Side-chain changes in a minibinder against a UspA family protein

The target is a UspA family nucleotide-binding protein from Halobacteriales.

Target sequence: MDDALVVLDTDERGRELLTEAAQLAGGADARLHVLSLLTHEAFEEKRDSLDAVAEEEHTSYDDSAIMDDVHQEAAAVVEEVVGDYDVEWDVLAGRIGQAENEADRILEAAADNDIDHVFLTGDQRSPTGKAVFGDRAQAVIINFDGPVTSLLG

Starting binder sequence: SREERIKRKLRELLKEAEEVLRRKPGSEEAQRLRDFLIYLLEIPKIGGPVIKRIAEERAEKIRRAIKKLQ

The predicted pose of the binder on its target:
């Protein structure tokens, strides 16, 4: 493990996974890359909020301001959860376009950053009650060339 | 939290705008500021650090505008 990727979720399971990934990457003297991906809906919510608070006809905020907000928000969560850990980390902020799928964005980020280990959460159950990894975790496990660690919930 | 502090400041400004309107019910600027503050208070989540900074700057501008109407 030299470069690990953890997909950031801000719920309790996501924070638990981030802690585990930081401990393992720190113990391996690896760099931890924290990927924060916004859904299209979450991105539009941030845009609407920014438009509301900025109400200035001569001020234009572009998508880069929203992505800076995402990056800083994610970095604050990482610092809160693992700021005391002995691990080198950074944040990768991105969004999922309306016609895009999350697993492809995860695999793309992994390829672009030479990732050799992926950490993500997955679903524990399907509608039929069988244990499954969820659509994104299953797609990453099948397509990623390397270890995948998943915290199921 | 920072979001709660921002919303509390916006509620205080709303009360001040309403006080101006009790003395000057025809003040169009006070009516505009009241309506805008109600709109801002309906935002469920302001956002992250960048958006919160912009919200704080906006609240300060509103505070100064209300002060000029008093």
């Amino acid at each position: 493990m030299d470069d690990a990727l953890v997909v950031l979720d801000t719920d309790e399971r996501g924070r638990e996974l981030l802690t585990e990934a930081a401990q393992l990457a720190g113990g391996a003297d690896a760099r931890l890359h924290v990927l924060s991906l916004l859904t299209h809906e979450a991105f539009e919510e941030k845009r609407d909020s920014l438009d509301a608070v900025a109400e200035e006809e001569h001020t234009s905020y572009d998508d880069s301001a929203i992505m800076d907000d995402v990056h800083q928000e994610a970095a604050a969560v990482v610092e809160e959860v693992v700021g005391d850990y002995d691990v080198e980390w950074d944040v990768l902020a991105g969004r999922i376009g309306q016609a895009e799928n999350e697993a492809d964005r995860i695999l793309e980020a992994a390829a672009d950053n030479d990732i050799d280990h992926v950490f993500l959460t997955g679903d524990q159950r399907s509608p039929t009650g069988k244990a499954v990894f969820g659509d994104r975790a299953q797609a990453v496990i099948i397509n990623f060339d390397g270890p995948v660690t998943s915290l199921l919930g | 939290s920072r979001e709660e502090r921002i919303k509390r400041k916006l509620r205080e400004l709303l009360k001040e705008a309403e006080e101006v309107l009790r003395r000057k019910p025809g003040s169009e600027e006070a009516q505009r500021l009241r309506d805008f503050l109600i709109y801002l208070l309906e935002i469920p989540k302001i956002g992250g650090p960048v958006i919160k900074r912009i919200a704080e700057e906006r609240a300060e501008k509103i505070r100064r505008a209300i002060k000029k109407l008093q």

All structures and effects on binding described here are predicted by computation, and none has been measured.

1. A55L+R58Y ranks far lower than the starting design. Both positions lie in the binder's third helix, where A55 rests against target V53 and R58 hydrogen bonds to the backbone of target E55. The variant has no reliable modelled placement, so neither change can be singled out, and the start remains the current lead.

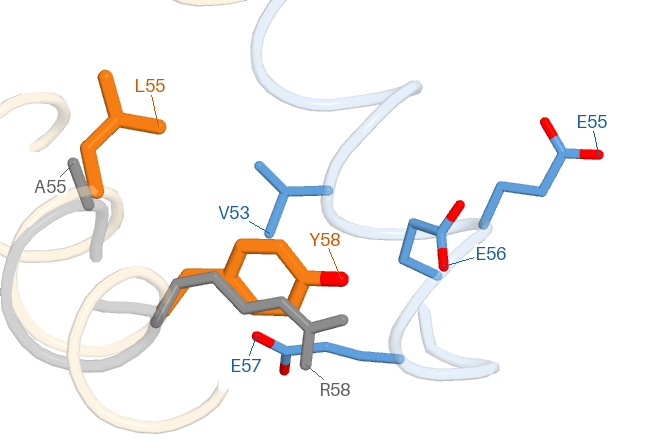
A55L+R58Y beside target V53, E55, E56 and E57, with old side chains in gray, new ones in orange and target residues in blue. Throughout, dashed lines are the polar contacts of just the one model drawn; some don't hold up in repeat predictions, and the text doesn't count them.

2. With V50S, predicted binding is much weaker. Near the start of the third helix, binder V50 lies against target D68 and D69 and makes a backbone hydrogen bond to D69. The variant cannot be placed with confidence, perhaps because a small, polar serine covers less of this surface. Valine stays.

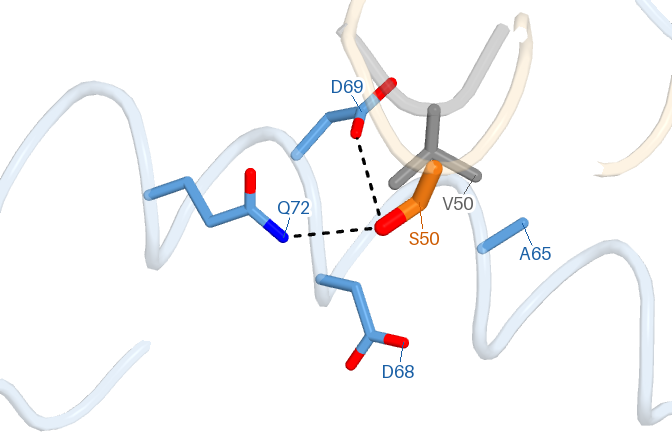
V50S with target A65, D68, D69 and Q72.

3. A55W is predicted to be strongly deleterious. The small binder alanine that meets target V53 becomes the largest side chain, and no dependable complex emerges. Tryptophan may be too bulky for these surroundings, and it is not kept.

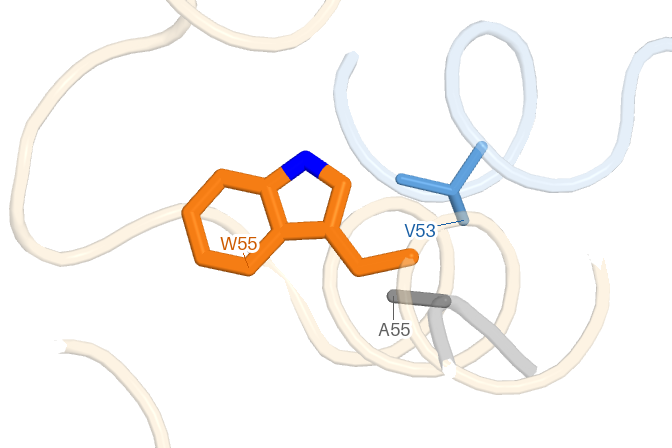
A55W overlaid on the earlier design's pose, next to target V53.

4. A55Y+R58A ranks higher and becomes the current lead. Binder Y55 hydrogen bonds to target S49, whereas alanine touched V53. Binder A58 gives up arginine's bond to target E55 and only grazes V53 and E57. Elsewhere, binder F36 gains contact with target A52, V53 and E56, while binder L40, I43 and K45 lose contacts with target V53, A52 and S49, respectively. Shortening residue 58 may make room for tyrosine, but neither change is tested alone.

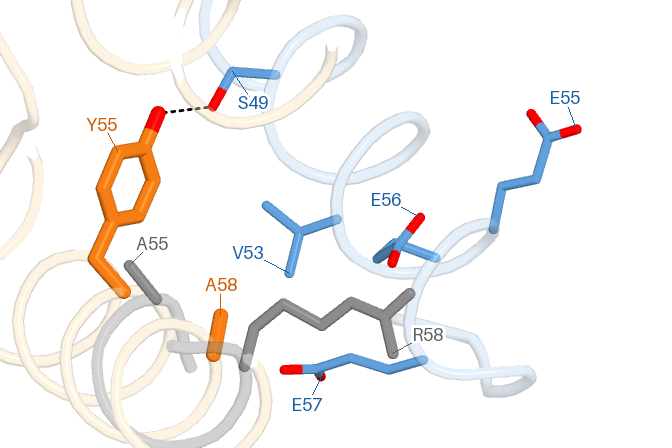
A55Y+R58A with target S49, V53, E55, E56 and E57.

5. For Y39W+P49R, the predicted effect is strongly negative. In the current lead, Y39 of the second helix touches target A52, and binder P49 sits against target Q72 and E73. With no trustworthy model of the new complex, the cause could be the larger ring, the loss of proline or both. The pair is dropped.

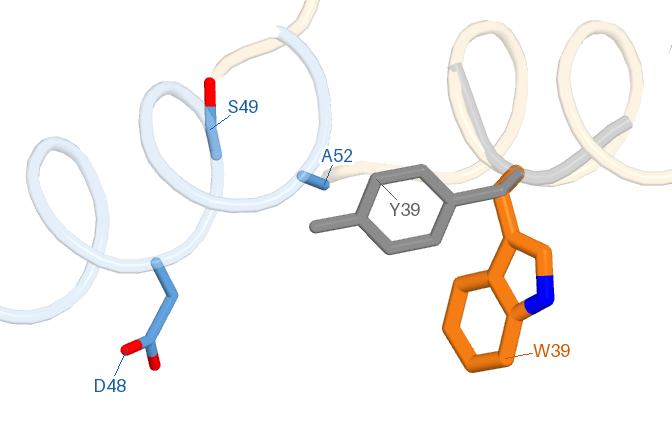
Y39W overlaid on the earlier design's pose, near target D48, S49 and A52.

6. A58K makes the modelled interaction much weaker. Binder A58 only brushes target V53 and E57, and although lysine could in principle pair with the glutamate, the variant finds no convincing placement. A long side chain may crowd the interface beside binder Y55, so alanine is retained.

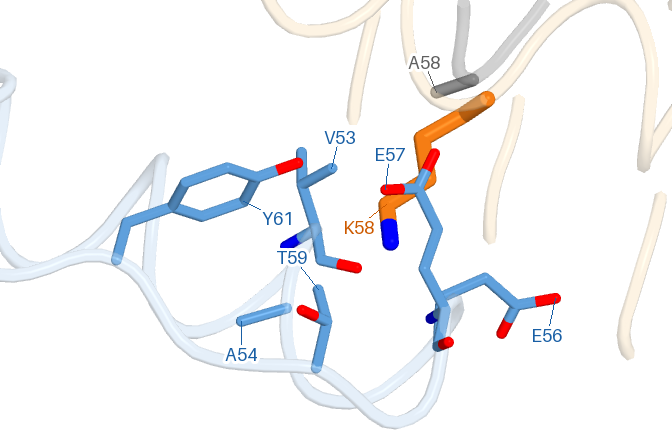
A58K overlaid on the earlier design's pose, among target V53, A54, E56, E57, T59 and Y61.

7. V50E ranks lower than the current lead. Binder E50 preserves the packing and backbone bond with target D69 and adds a hydrogen bond to target Q72, but loses valine's contact with D68. A negative charge beside two aspartates probably costs more than the new bond returns, and the change is set aside.

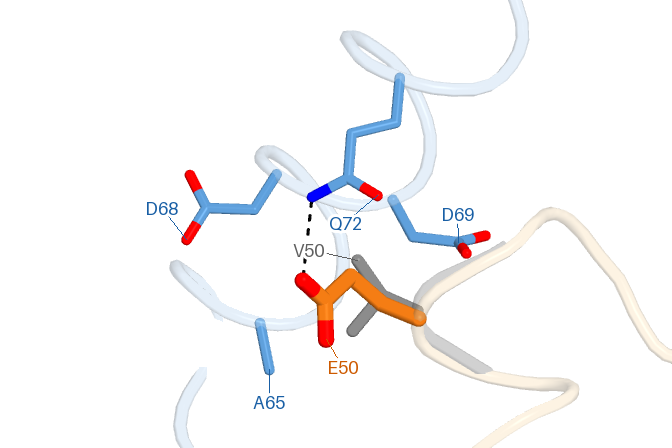
V50E with target A65, D68, D69 and Q72.

8. Predicted binding is weaker with G47Y. This glycine, in the binder loop before the third helix, hardly reaches target K46, D69 and E73. Tyrosine lies against target E45, K46 and S49, and binder Y55 gains contacts with target S49 and V53. These additions do not explain the result, though the loop may need glycine's flexibility. G47 remains.

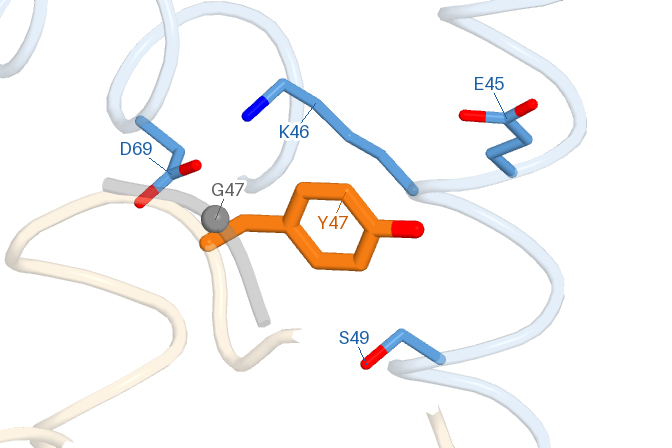
G47Y with target E45, K46, S49 and D69.

9. I51K has a large negative predicted effect. Binder I51 nestles among target K46, L50 and D69, with its backbone bonded to D69. Lysine yields no reliable complex, plausibly because it puts a charge where nonpolar packing is needed. The current lead stands.

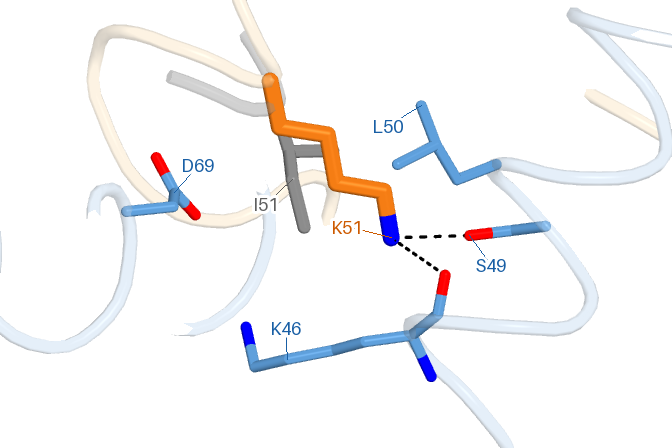
I51K with target K46, S49, L50 and D69.

10. G48S ranks far lower and is discarded. The backbone of binder G48 hydrogen bonds to target D69 from the end of the loop, while the serine variant has no well-defined placement. Glycine allows turns and close approaches that even a small side chain may obstruct.

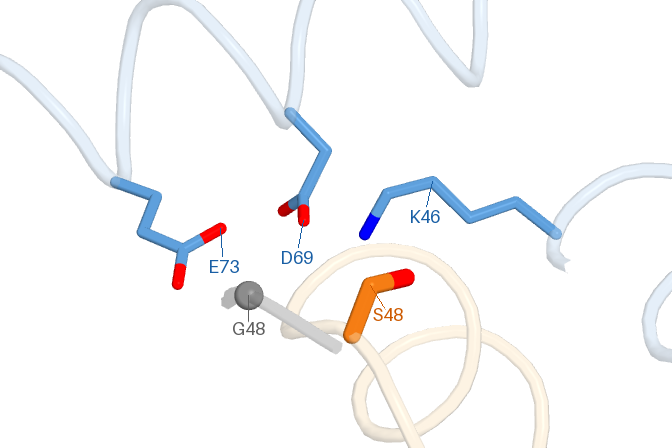
G48S with target K46, D69 and E73.

11. With P49L, the modelled interaction gets much weaker. Binder P49 opens the third helix against target Q72 and E73, and the leucine variant cannot be positioned reliably. Both residues are nonpolar, which suggests that proline's shape or rigidity matters. Proline stays.

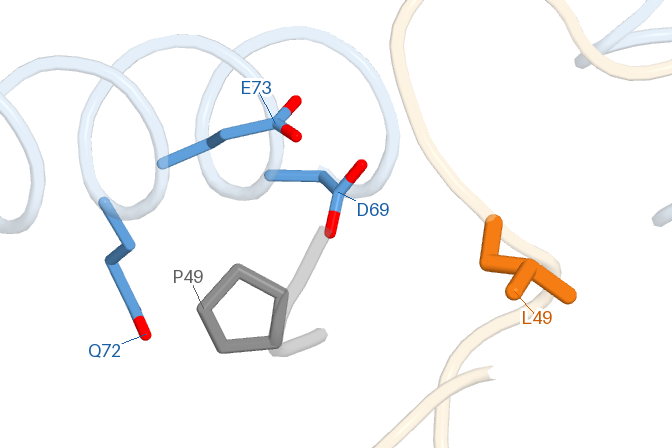
P49L overlaid on the earlier design's pose, beside target D69, Q72 and E73.

12. I51R is predicted to be highly deleterious, and isoleucine is kept. Its fit against target K46, L50 and D69 gives way to an uncertain arrangement. Together with round 9, this suggests that the site suits a hydrophobic side chain better than a long, positive one, despite the nearby aspartate.

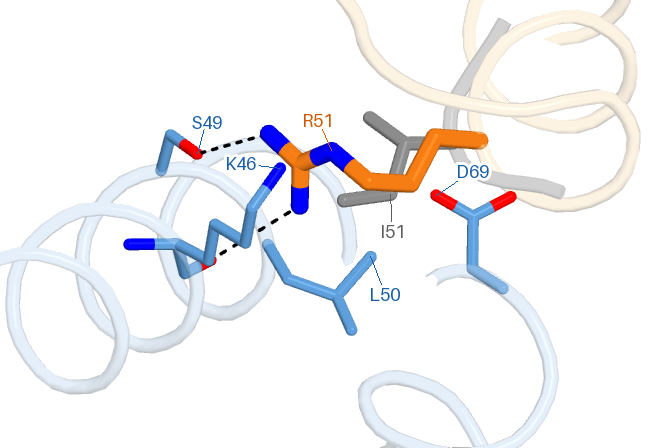
I51R with target K46, S49, L50 and D69.

13. G47D+G48Y leaves predicted binding far weaker. The binder loses both loop glycines, including the one bonded to target D69, and no credible complex results. Round 10 suggests that replacing G48 could be enough, although aspartate might also be repelled by target D69 and E73. Neither change is carried forward.

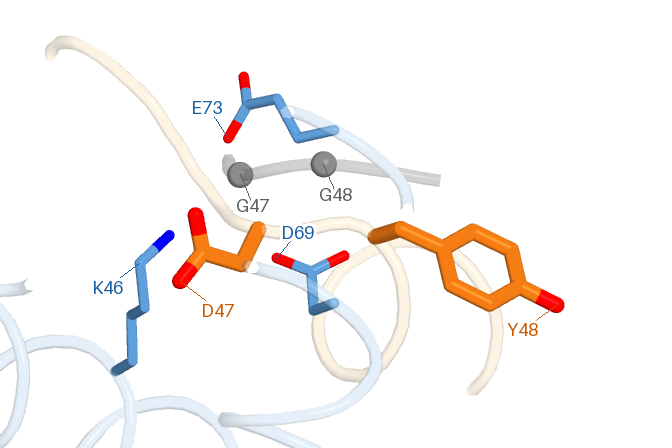
G47D+G48Y overlaid on the earlier design's pose, near target K46, D69 and E73.

14. A65R is predicted to be beneficial and joins the current lead. Binder A65, late in the third helix, has no persistent contact with the target, whereas arginine forms a salt bridge with target E56. Binder R32 also comes against E56. A long, positive side chain appears well suited to reaching this acidic edge of the site.

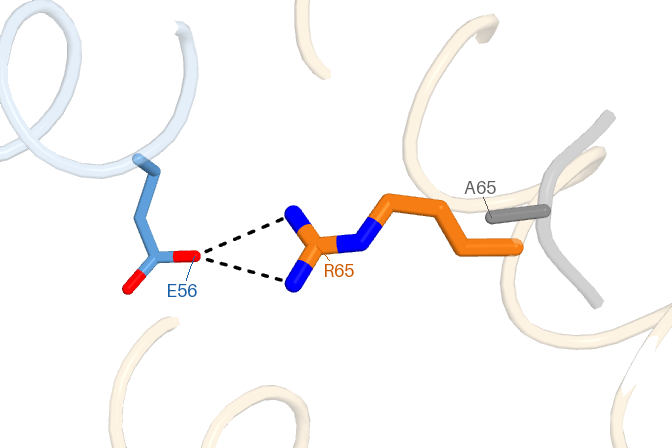
Binder A65R with target E56.

15. P49L, now in the design carrying R65, ranks far lower. Binder L49 makes a backbone hydrogen bond to target D69, but proline's packing with target Q72 and E73 is gone, and binder I54 loses touch with target V53. This supports the idea that proline helps seat the helix, and it is again retained.

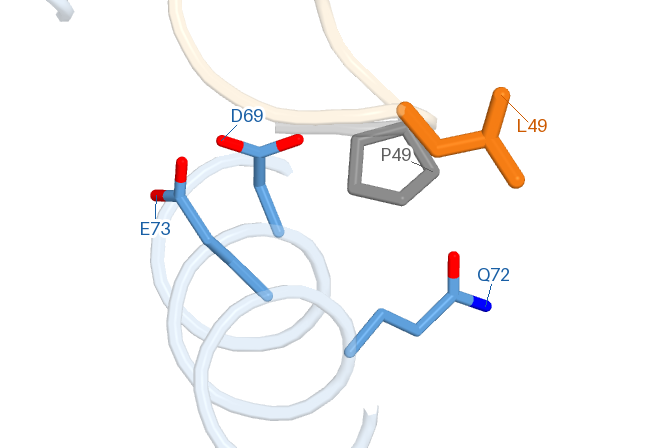
P49L with target D69, Q72 and E73.

16. With F36H, predicted binding is stronger, and the change is kept. In the binder's second helix, F36 lies against target A52, V53 and E56. Histidine holds the E56 contact and hydrogen bonds to the backbone of A52. Binder L40 gains packing with target A52 and V53, and binder I43 with A52. Meanwhile, binder R32 loses its packing and salt bridge with target E56, and binder A58 its backbone bond to target E57. The smaller, polar ring may let its neighbours settle closer.

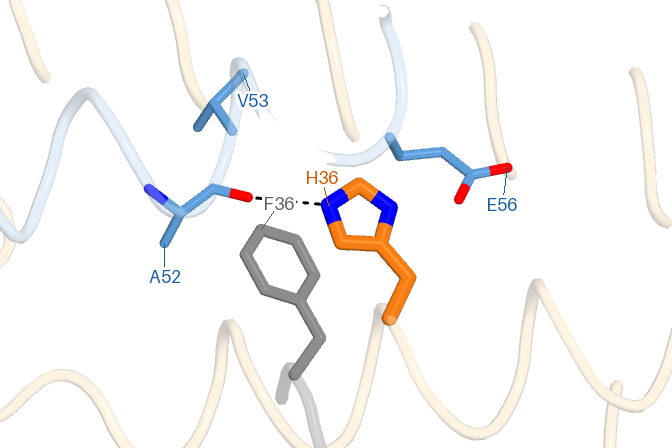
F36H with target A52, V53 and E56.

The best design overall carries F36H+A55Y+R58A+A65R. It ranks far higher than the start, and its interface is predicted with confidence.

Final binder sequence: SREERIKRKLRELLKEAEEVLRRKPGSEEAQRLRDHLIYLLEIPKIGGPVIKRIYEEAAEKIRRRIKKLQ

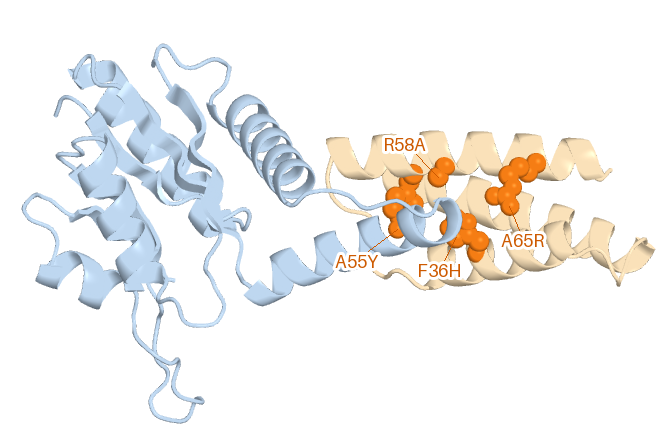
The whole final complex, with the target in pale blue, the binder in pale orange and side chains that differ from the start as orange spheres.

Against this target, the predictions favor a binder whose G48, V50 and I51 make backbone hydrogen bonds to target D69. They prefer glycine at binder positions 47 and 48, proline at 49 against target Q72 and E73, and branched hydrophobic side chains at 50 and 51. Binder Y39, L40, I43 and I54 extend the packing across target L50, A52, V53 and Y61.

Around this core, the favored binder residues are hydrogen-bonding rings: H36 facing the backbone of target A52, and Y55 facing target S49, the latter paired with a small alanine at binder position 58. Positive charge suits the acidic edge, where binder K61 and R65 pair with target E57 and E56, respectively.

The predictions argue against replacing the binder's loop glycines or P49, and against serine or glutamate at 50, positive charge at 51, tryptophan at 55 alongside R58, and lysine at 58 alongside Y55.